The flagellar export chaperone FliS offers a binder a largely helical surface on which greasy side chains lie among acidic and polar ones. The chemical problem is to cover the leucines, isoleucines and aromatic rings with a matching shape, without cutting their polar neighbours off from water and leaving them unpaired. All structures and binding outcomes here are computational predictions, and none comes from an assay.

The target sequence is: MRRAIKMYNHMNAQTQLTDASPHKVIQLLMAGAIDRLIKVSAMMENGSGNYHDTLANAIDIILALNSALDMEKGGEISENLNALYDYMQLQLVQANIEKDHKKVDEVVELIKTIKDGWDQISDQV

The starting design, a minibinder of 64 residues, is: MSEKVRKELEELLREAADDPIAMAIALALYIIVMYAPGYSEERKEKMIEEYRKKVEKYKKEKAQ

The two are predicted to dock like this:
């Protein structure tokens, strides 16, 4: 969790979220990744703009989410979560190589799907 | 969590393993079951059935 809070604060240097609950931090990280990847997909599709910094930031957010959700795991379920995050990173790298915005859109859908589950959890500190 | 809930989660994950979006649906459920404070075992079982239906619906729509 501390790595996720650190990543969130780094992303949002204008906004310090020192008192946010761990649940809220994860919500904000997922939202931040989604927002960035939607912009990357649009730029990739249009062939305009330099999306590489935005893409790199989104990948860093995905790594932070994987680390934060991995902390008290064991067994095969945790391995499946790690594998899905690895798949996301691979797809984003490949999307950039191929300039294939549809791979970025797939990752957006994956994160939105996971976020739907996360949002159903009570915000407890 | 109960052994029943654990086995049902594992079964859903196996059913979802062939498709990344289906896996994301199953993992959203995993997150709820693992991290939701105060959910009863009955609530968890109901959530598993809801998410199994989501996986089935997604796969049916994909096959069209």
């Amino acid at each position: 969790m501390r790595r996720a809070i650190k990543m969130y604060n780094h992303m949002n240097a204008q906004t310090q979220l020192t008192d946010a609950s761990p649940h809220k931090v994860i919500q904000l990280l997922m939202a931040g990744a989604i927002d960035r990847l939607i912009k990357v997909s649009a730029m990739m599709e249009n062939g305009s703009g330099n999306y590489h910094d935005t893409l790199a930031n989104a990948i860093d957010i995905i790594l932070a989410l994987n680390s934060a959700l991995d902390m008290e795991k064991g067994g095969e379920i945790s391995e499946n979560l790690n594998a899905l995050y690895d798949y996301m990173q691979l797809q984003l790298v490949q999307a950039n190589i191929e300039k294939d915005h549809k791979k970025v859109d797939e990752v957006v859908e994956l994160i939105k799907t996971i976020k739907d589950g996360w949002d159903q959890i009570s915000d407890q500190v | 969590m109960s052994e029943k809930v654990r086995k049902e989660l594992e079964e859903l994950l196996r059913e979802a393993a062939d498709d990344p979006i289906a896996m994301a649906i199953a993992l959203a459920l995993y997150i709820i079951v693992m991290y939701a404070p105060g959910y009863s075992e009955e609530r968890k079982e109901k959530m598993i059935e809801e998410y199994r239906k989501k996986v089935e619906k997604y796969k049916k729509e994909k096959a069209q």

The binder's second helix supplies most of the starting interface, running from target Y87 and L110 at one end to W118 and I121 at the other. Its first helix reaches target I77, and its third offers a hydrogen bond from Y51 to target Q120. Each candidate is made from, and compared with, the best design so far, called the parent.

I21M, early in the second helix, is expected to enhance affinity. The isoleucine rests against target L110, whereas methionine keeps that contact and also reaches E109 and T113. Its longer, unbranched chain probably lies more easily along the target helix, covering the nonpolar parts of these side chains. The candidate becomes the parent.

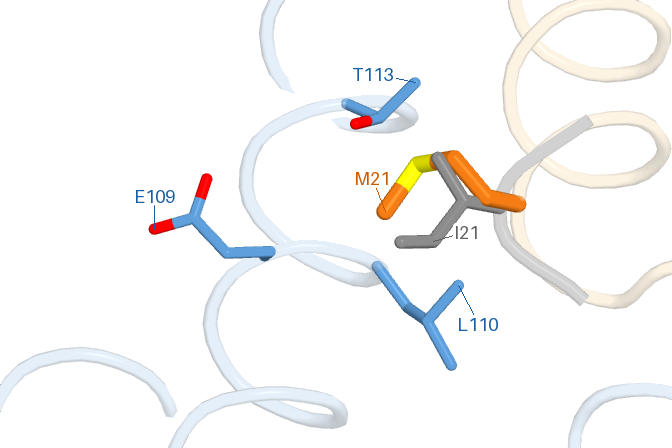
Binder mutation I21M beside target E109, L110 and T113, with the old side chain in gray, the new one in orange and target residues in blue. Here and below, any dashes link polar atoms that lie close in one sampled model; some don't hold up in repeat predictions, and the text doesn't count them.

Y30N/I31R, further along the same helix, is predicted to bind far more weakly. In the parent, Y30 covers target I77, and I31 lies against target W118 and I121. The candidate has no reliable bound arrangement, so its contacts cannot be read. Replacing hydrophobic cover with an amide and a charge is plausibly costly, though the two effects are not separated. The parent stays.

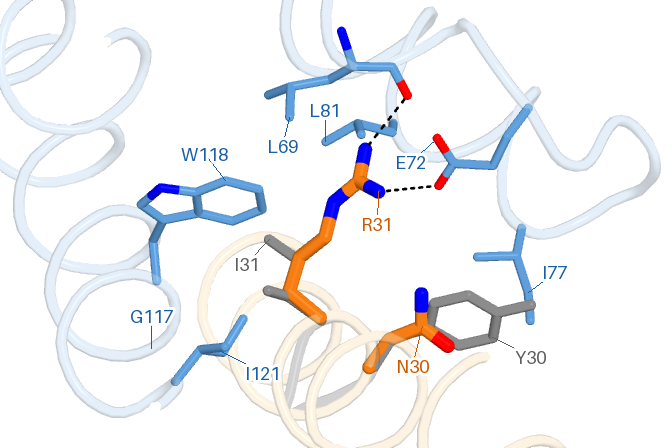
Y30N/I31R with target L69, E72, I77, L81, G117, W118 and I121.

With Y30W, predicted binding is essentially unchanged. Tryptophan leans on target I77 just as tyrosine does, and the larger ring finds no further partner. Either aromatic seems adequate for this patch, and tyrosine is retained.

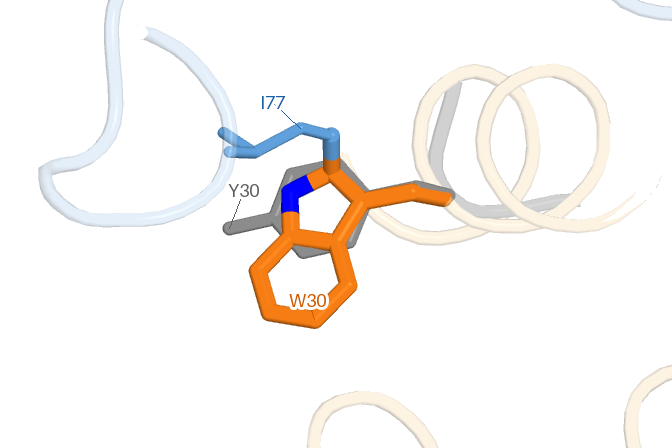
Y30W next to target I77.

A28Y/I32T, both in the second helix, makes the modelled interaction much weaker and is set aside. Binder A28 only grazes target T113, I114 and G117, while I32 sits against G117 and Q120; after the mutations, the binder cannot be placed with confidence. A lightly touching alanine need not have spare room around it, and a tyrosine here may hold the helices apart. The smaller, more polar threonine could also contribute.

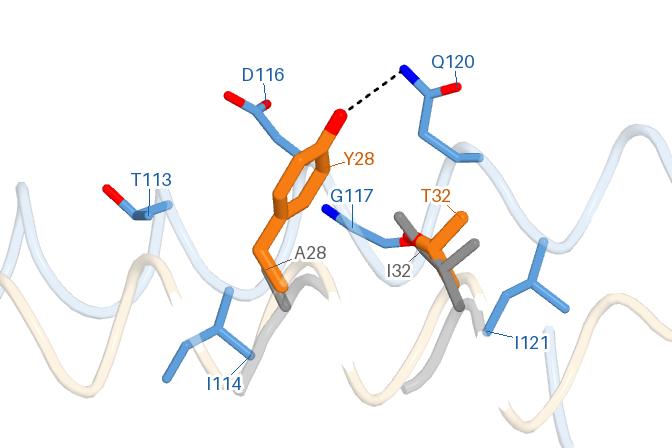
A28Y/I32T with target T113, I114, D116, G117, Q120 and I121.

I32N is expected to reduce affinity. Asparagine makes a hydrogen bond to the backbone of target G117, but gives up the isoleucine's packing against G117 and Q120. Glycine leaves a shallow hollow on a helix, and filling it with a nonpolar group is probably worth more than a hydrogen bond that must compete with water. Isoleucine stays.

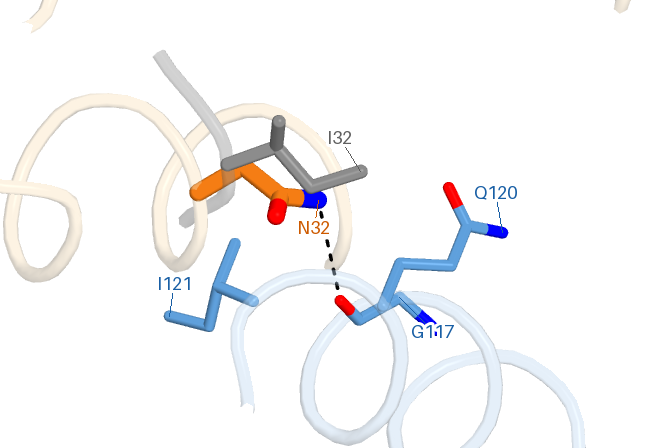
I32N beside target G117, Q120 and I121.

The candidate L13F/M47V is expected to be a stronger binder. In the first helix, L13 only brushes target N80 in the parent, whereas phenylalanine spreads across I77, N80 and L81. In the third helix, M47 has a marginal contact with target Q120, and valine has no lasting one. Elsewhere, binder R14 gains packing and a salt bridge with target E76, and binder L27 reaches target Y85. The ring looks the likelier cause, perhaps by seating the first helix, but neither mutation is tested alone. Both are carried forward.

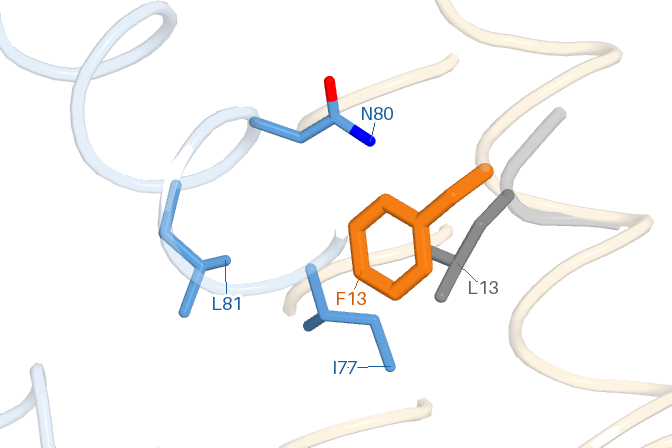
L13F with target I77, N80 and L81.

For M21I/Y35I, predicted binding is sharply reduced. The parent's M21 spans target E109, L110 and T113, and Y35, at the far end of the second helix, nestles among target M71, W118 and I121. No dependable complex emerges for the candidate. Since the starting design docks with isoleucine at 21, suspicion falls on the loss of the tyrosine's broad ring, although weakening both ends together may matter. Neither mutation is kept.

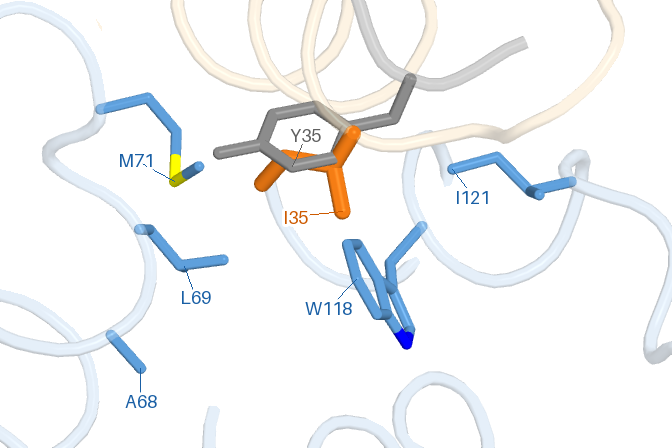
Y35I among target A68, L69, M71, W118 and I121.

L27A, in the middle of the second helix, is predicted to bind more tightly. Leucine contacts target L81, L84, Y85 and I114, while alanine only skims L81, L84 and I114. Binder E10 gains a contact with target E76, and binder Y35 loses one with target I121. These contacts do not readily explain the gain. The leucine may crowd the centre of the interface, so that trimming it lets the rest settle, but that is conjecture. The new parent carries A27.

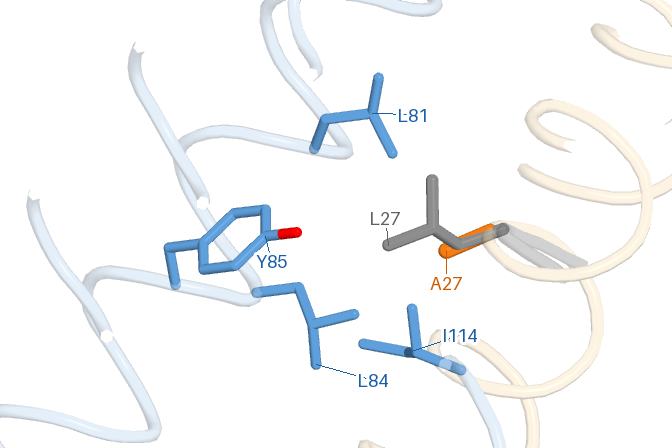
L27A facing target L81, L84, Y85 and I114.

With E10D in the first helix, the modelled interaction gets weaker. Glutamate sits close to the like charge of target E76, but also lays its side chain against E76 and I77. Aspartate, shorter by a methylene, loses that packing and remains near the charge. It seems to keep the repulsion without the compensation, and E10 is retained.

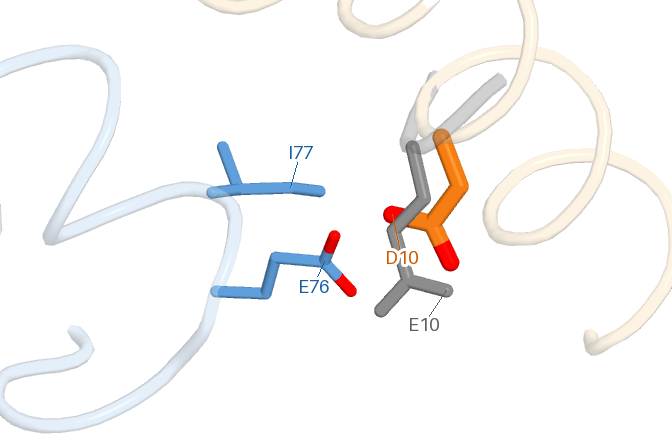
E10D near target E76 and I77.

L29A, in the second helix, is expected to enhance affinity and joins the parent. Neither leucine nor alanine makes a persistent contact with FliS, so the interface offers no direct explanation. An effect on how the binder's own helices fit together is possible.

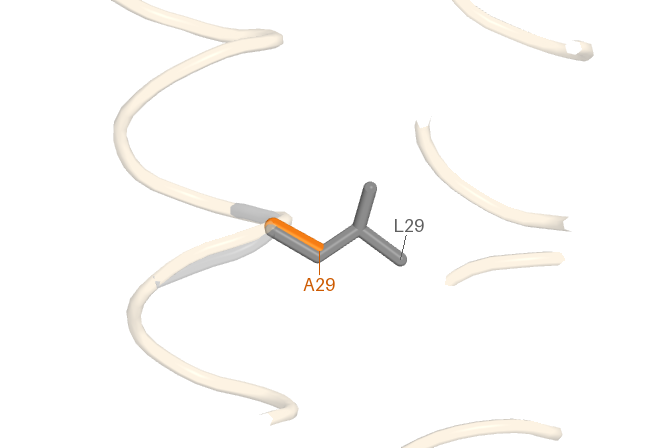
L29A, with no target residue close enough to be drawn.

M21N/Y30N is expected to be a weaker binder. N21 makes only glancing contact with target E109 and L110, where methionine covers both along with T113. N30 forms a hydrogen bond to target S78 in place of the tyrosine's packing against I77 and L81. The surroundings shift too: binder I31 gains target L81, and M34 gains packing and a backbone hydrogen bond with target K73, while binder L9 and E10 lose I77 and E76, respectively. As at position 32, new hydrogen bonds apparently fail to repay lost nonpolar contact, though the cost cannot be divided between the mutations. The parent stands.

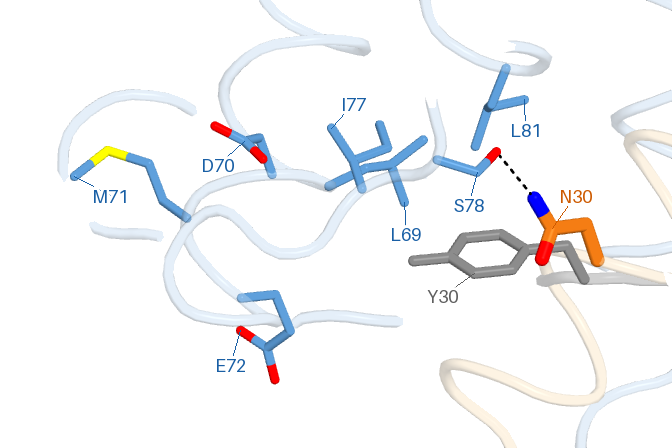
Y30N with target L69, D70, M71, E72, I77, S78 and L81.

M23L leaves predicted binding about the same. From the second helix, both side chains meet target N80 and L84. Binder M34 picks up target M71, while binder E10 loses its packing against target E76. The position seems content with either medium-sized hydrophobic residue, and methionine remains.

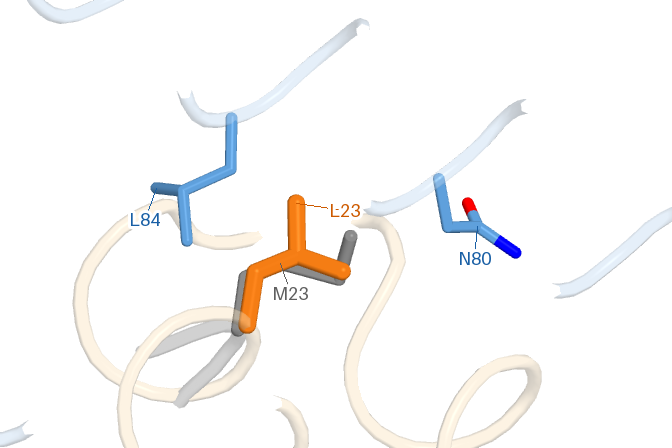
M23L beside target N80 and L84.

R14K/A24V is predicted to bind much more weakly. Lysine keeps the positive charge in the first helix, yet loses the arginine's salt bridge and packing with target E76. In the second helix, valine adds target L84 and I114 to the alanine's contacts with L110 and T113, but its neighbour M23 loses L84. Binder E10 also loses its packing on target E76, while M34 gains target M71. The branched valine may act as a wedge, and the missing salt bridge may compound the damage. Both mutations are dropped.

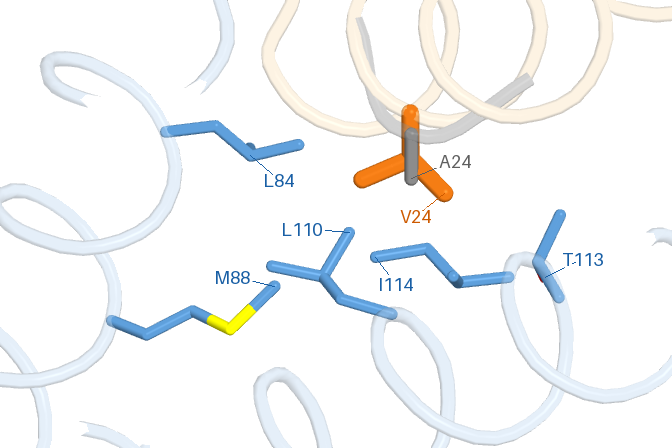
A24V facing target L84, M88, L110, T113 and I114.

I25L/A28I, both in the second helix, is expected to reduce affinity greatly and is not kept. Position 25 stays at the fringe of target T113 with either side chain. I28 now presses on target T113, I114 and G117, and binder Y35 regains I121, but binder A24 loses L110 and I32 loses G117 and Q120. Losses a turn away on both sides suggest that bulk at 28 props the helix off the target. That would also fit A28Y, although both candidates carry a second mutation.

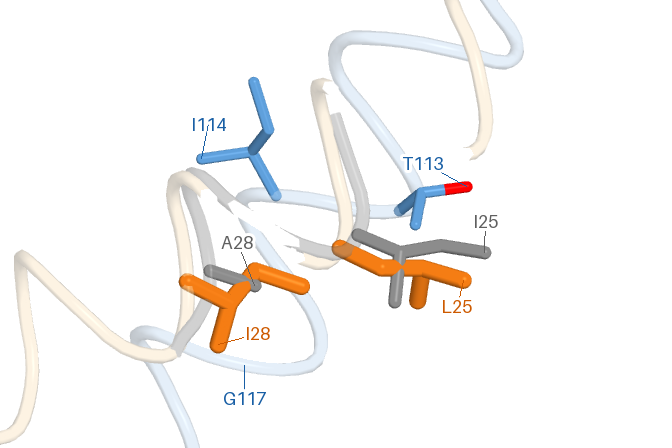
I25L/A28I with target T113, I114 and G117.

Predicted binding is reduced by A36R, in the loop after the second helix. Arginine touches target I121 as alanine does, and binder M34 gains target M71, so the contacts leave the decline unexplained. Holding a long, charged side chain beside a hydrophobic residue may carry a cost. Alanine stays.

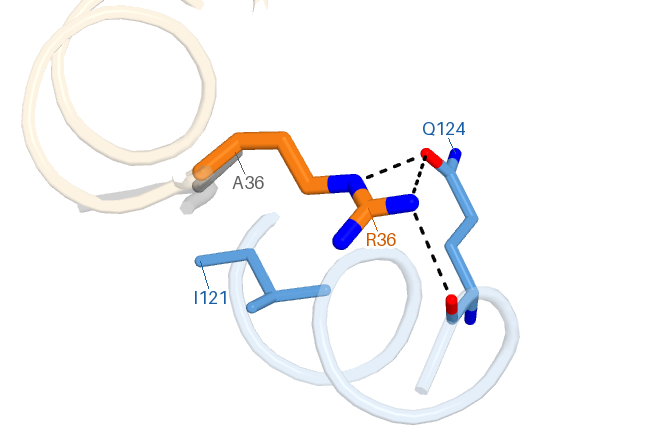
A36R near target I121 and Q124.

With E10F/A24W, the modelled interaction gets far weaker. The parent's E10 lies along target E76 and I77, and A24 tucks against L110 and T113; the candidate yields no trustworthy placement. Phenylalanine would remove a charge repulsion, but tryptophan probably cannot fit where a methyl group sits. This agrees with the candidate containing A24V, without clearing E10F of blame. The parent is retained.

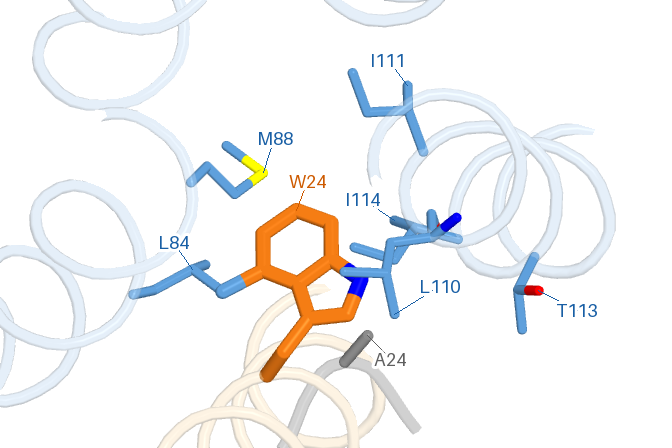
A24W with target L84, M88, L110, I111, T113 and I114.

The best design of the series is L13F/I21M/L27A/L29A/M47V. Its interface is confidently modelled, and it is predicted to bind far more tightly than the starting design.

Its sequence is: MSEKVRKELEELFREAADDPMAMAIAAAAYIIVMYAPGYSEERKEKVIEEYRKKVEKYKKEKAQ

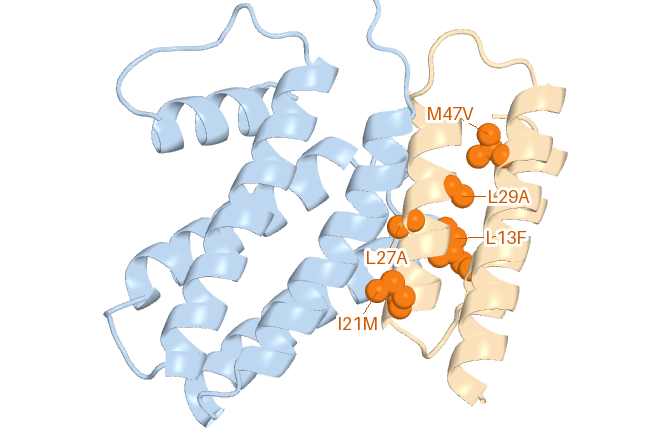
The whole final complex, with FliS in pale blue, the binder in pale orange and side chains that differ from the start as orange spheres.

The predictions favor a hydrophobic second helix with small residues along its centre and larger ones reaching outward. Alanine is preferred to leucine at 27, and appears to suit 24 and 28, although that evidence comes from paired mutations. Around these sit a flexible methionine at 21 over target E109, L110 and T113, methionine or leucine at 23, an aromatic at 30 over target I77, and nonpolar side chains at 31 and 32 against target W118 and G117. Binder Y35 completes this face, contacting target L69, M71 and W118 and hydrogen bonding to the backbone of A68.

On the first helix, the favored design has phenylalanine at 13 across target I77, N80 and L81, arginine at 14 paired with target E76, and the reach of glutamate over aspartate at 10. Alanine is also preferred at binder positions 29 and 36, for reasons the contacts do not reveal. The predictions argue against adding bulk where the helices approach closely, putting charges against the hydrophobic patch at target W118 and I121, and trading well-fitted nonpolar contact for an isolated hydrogen bond.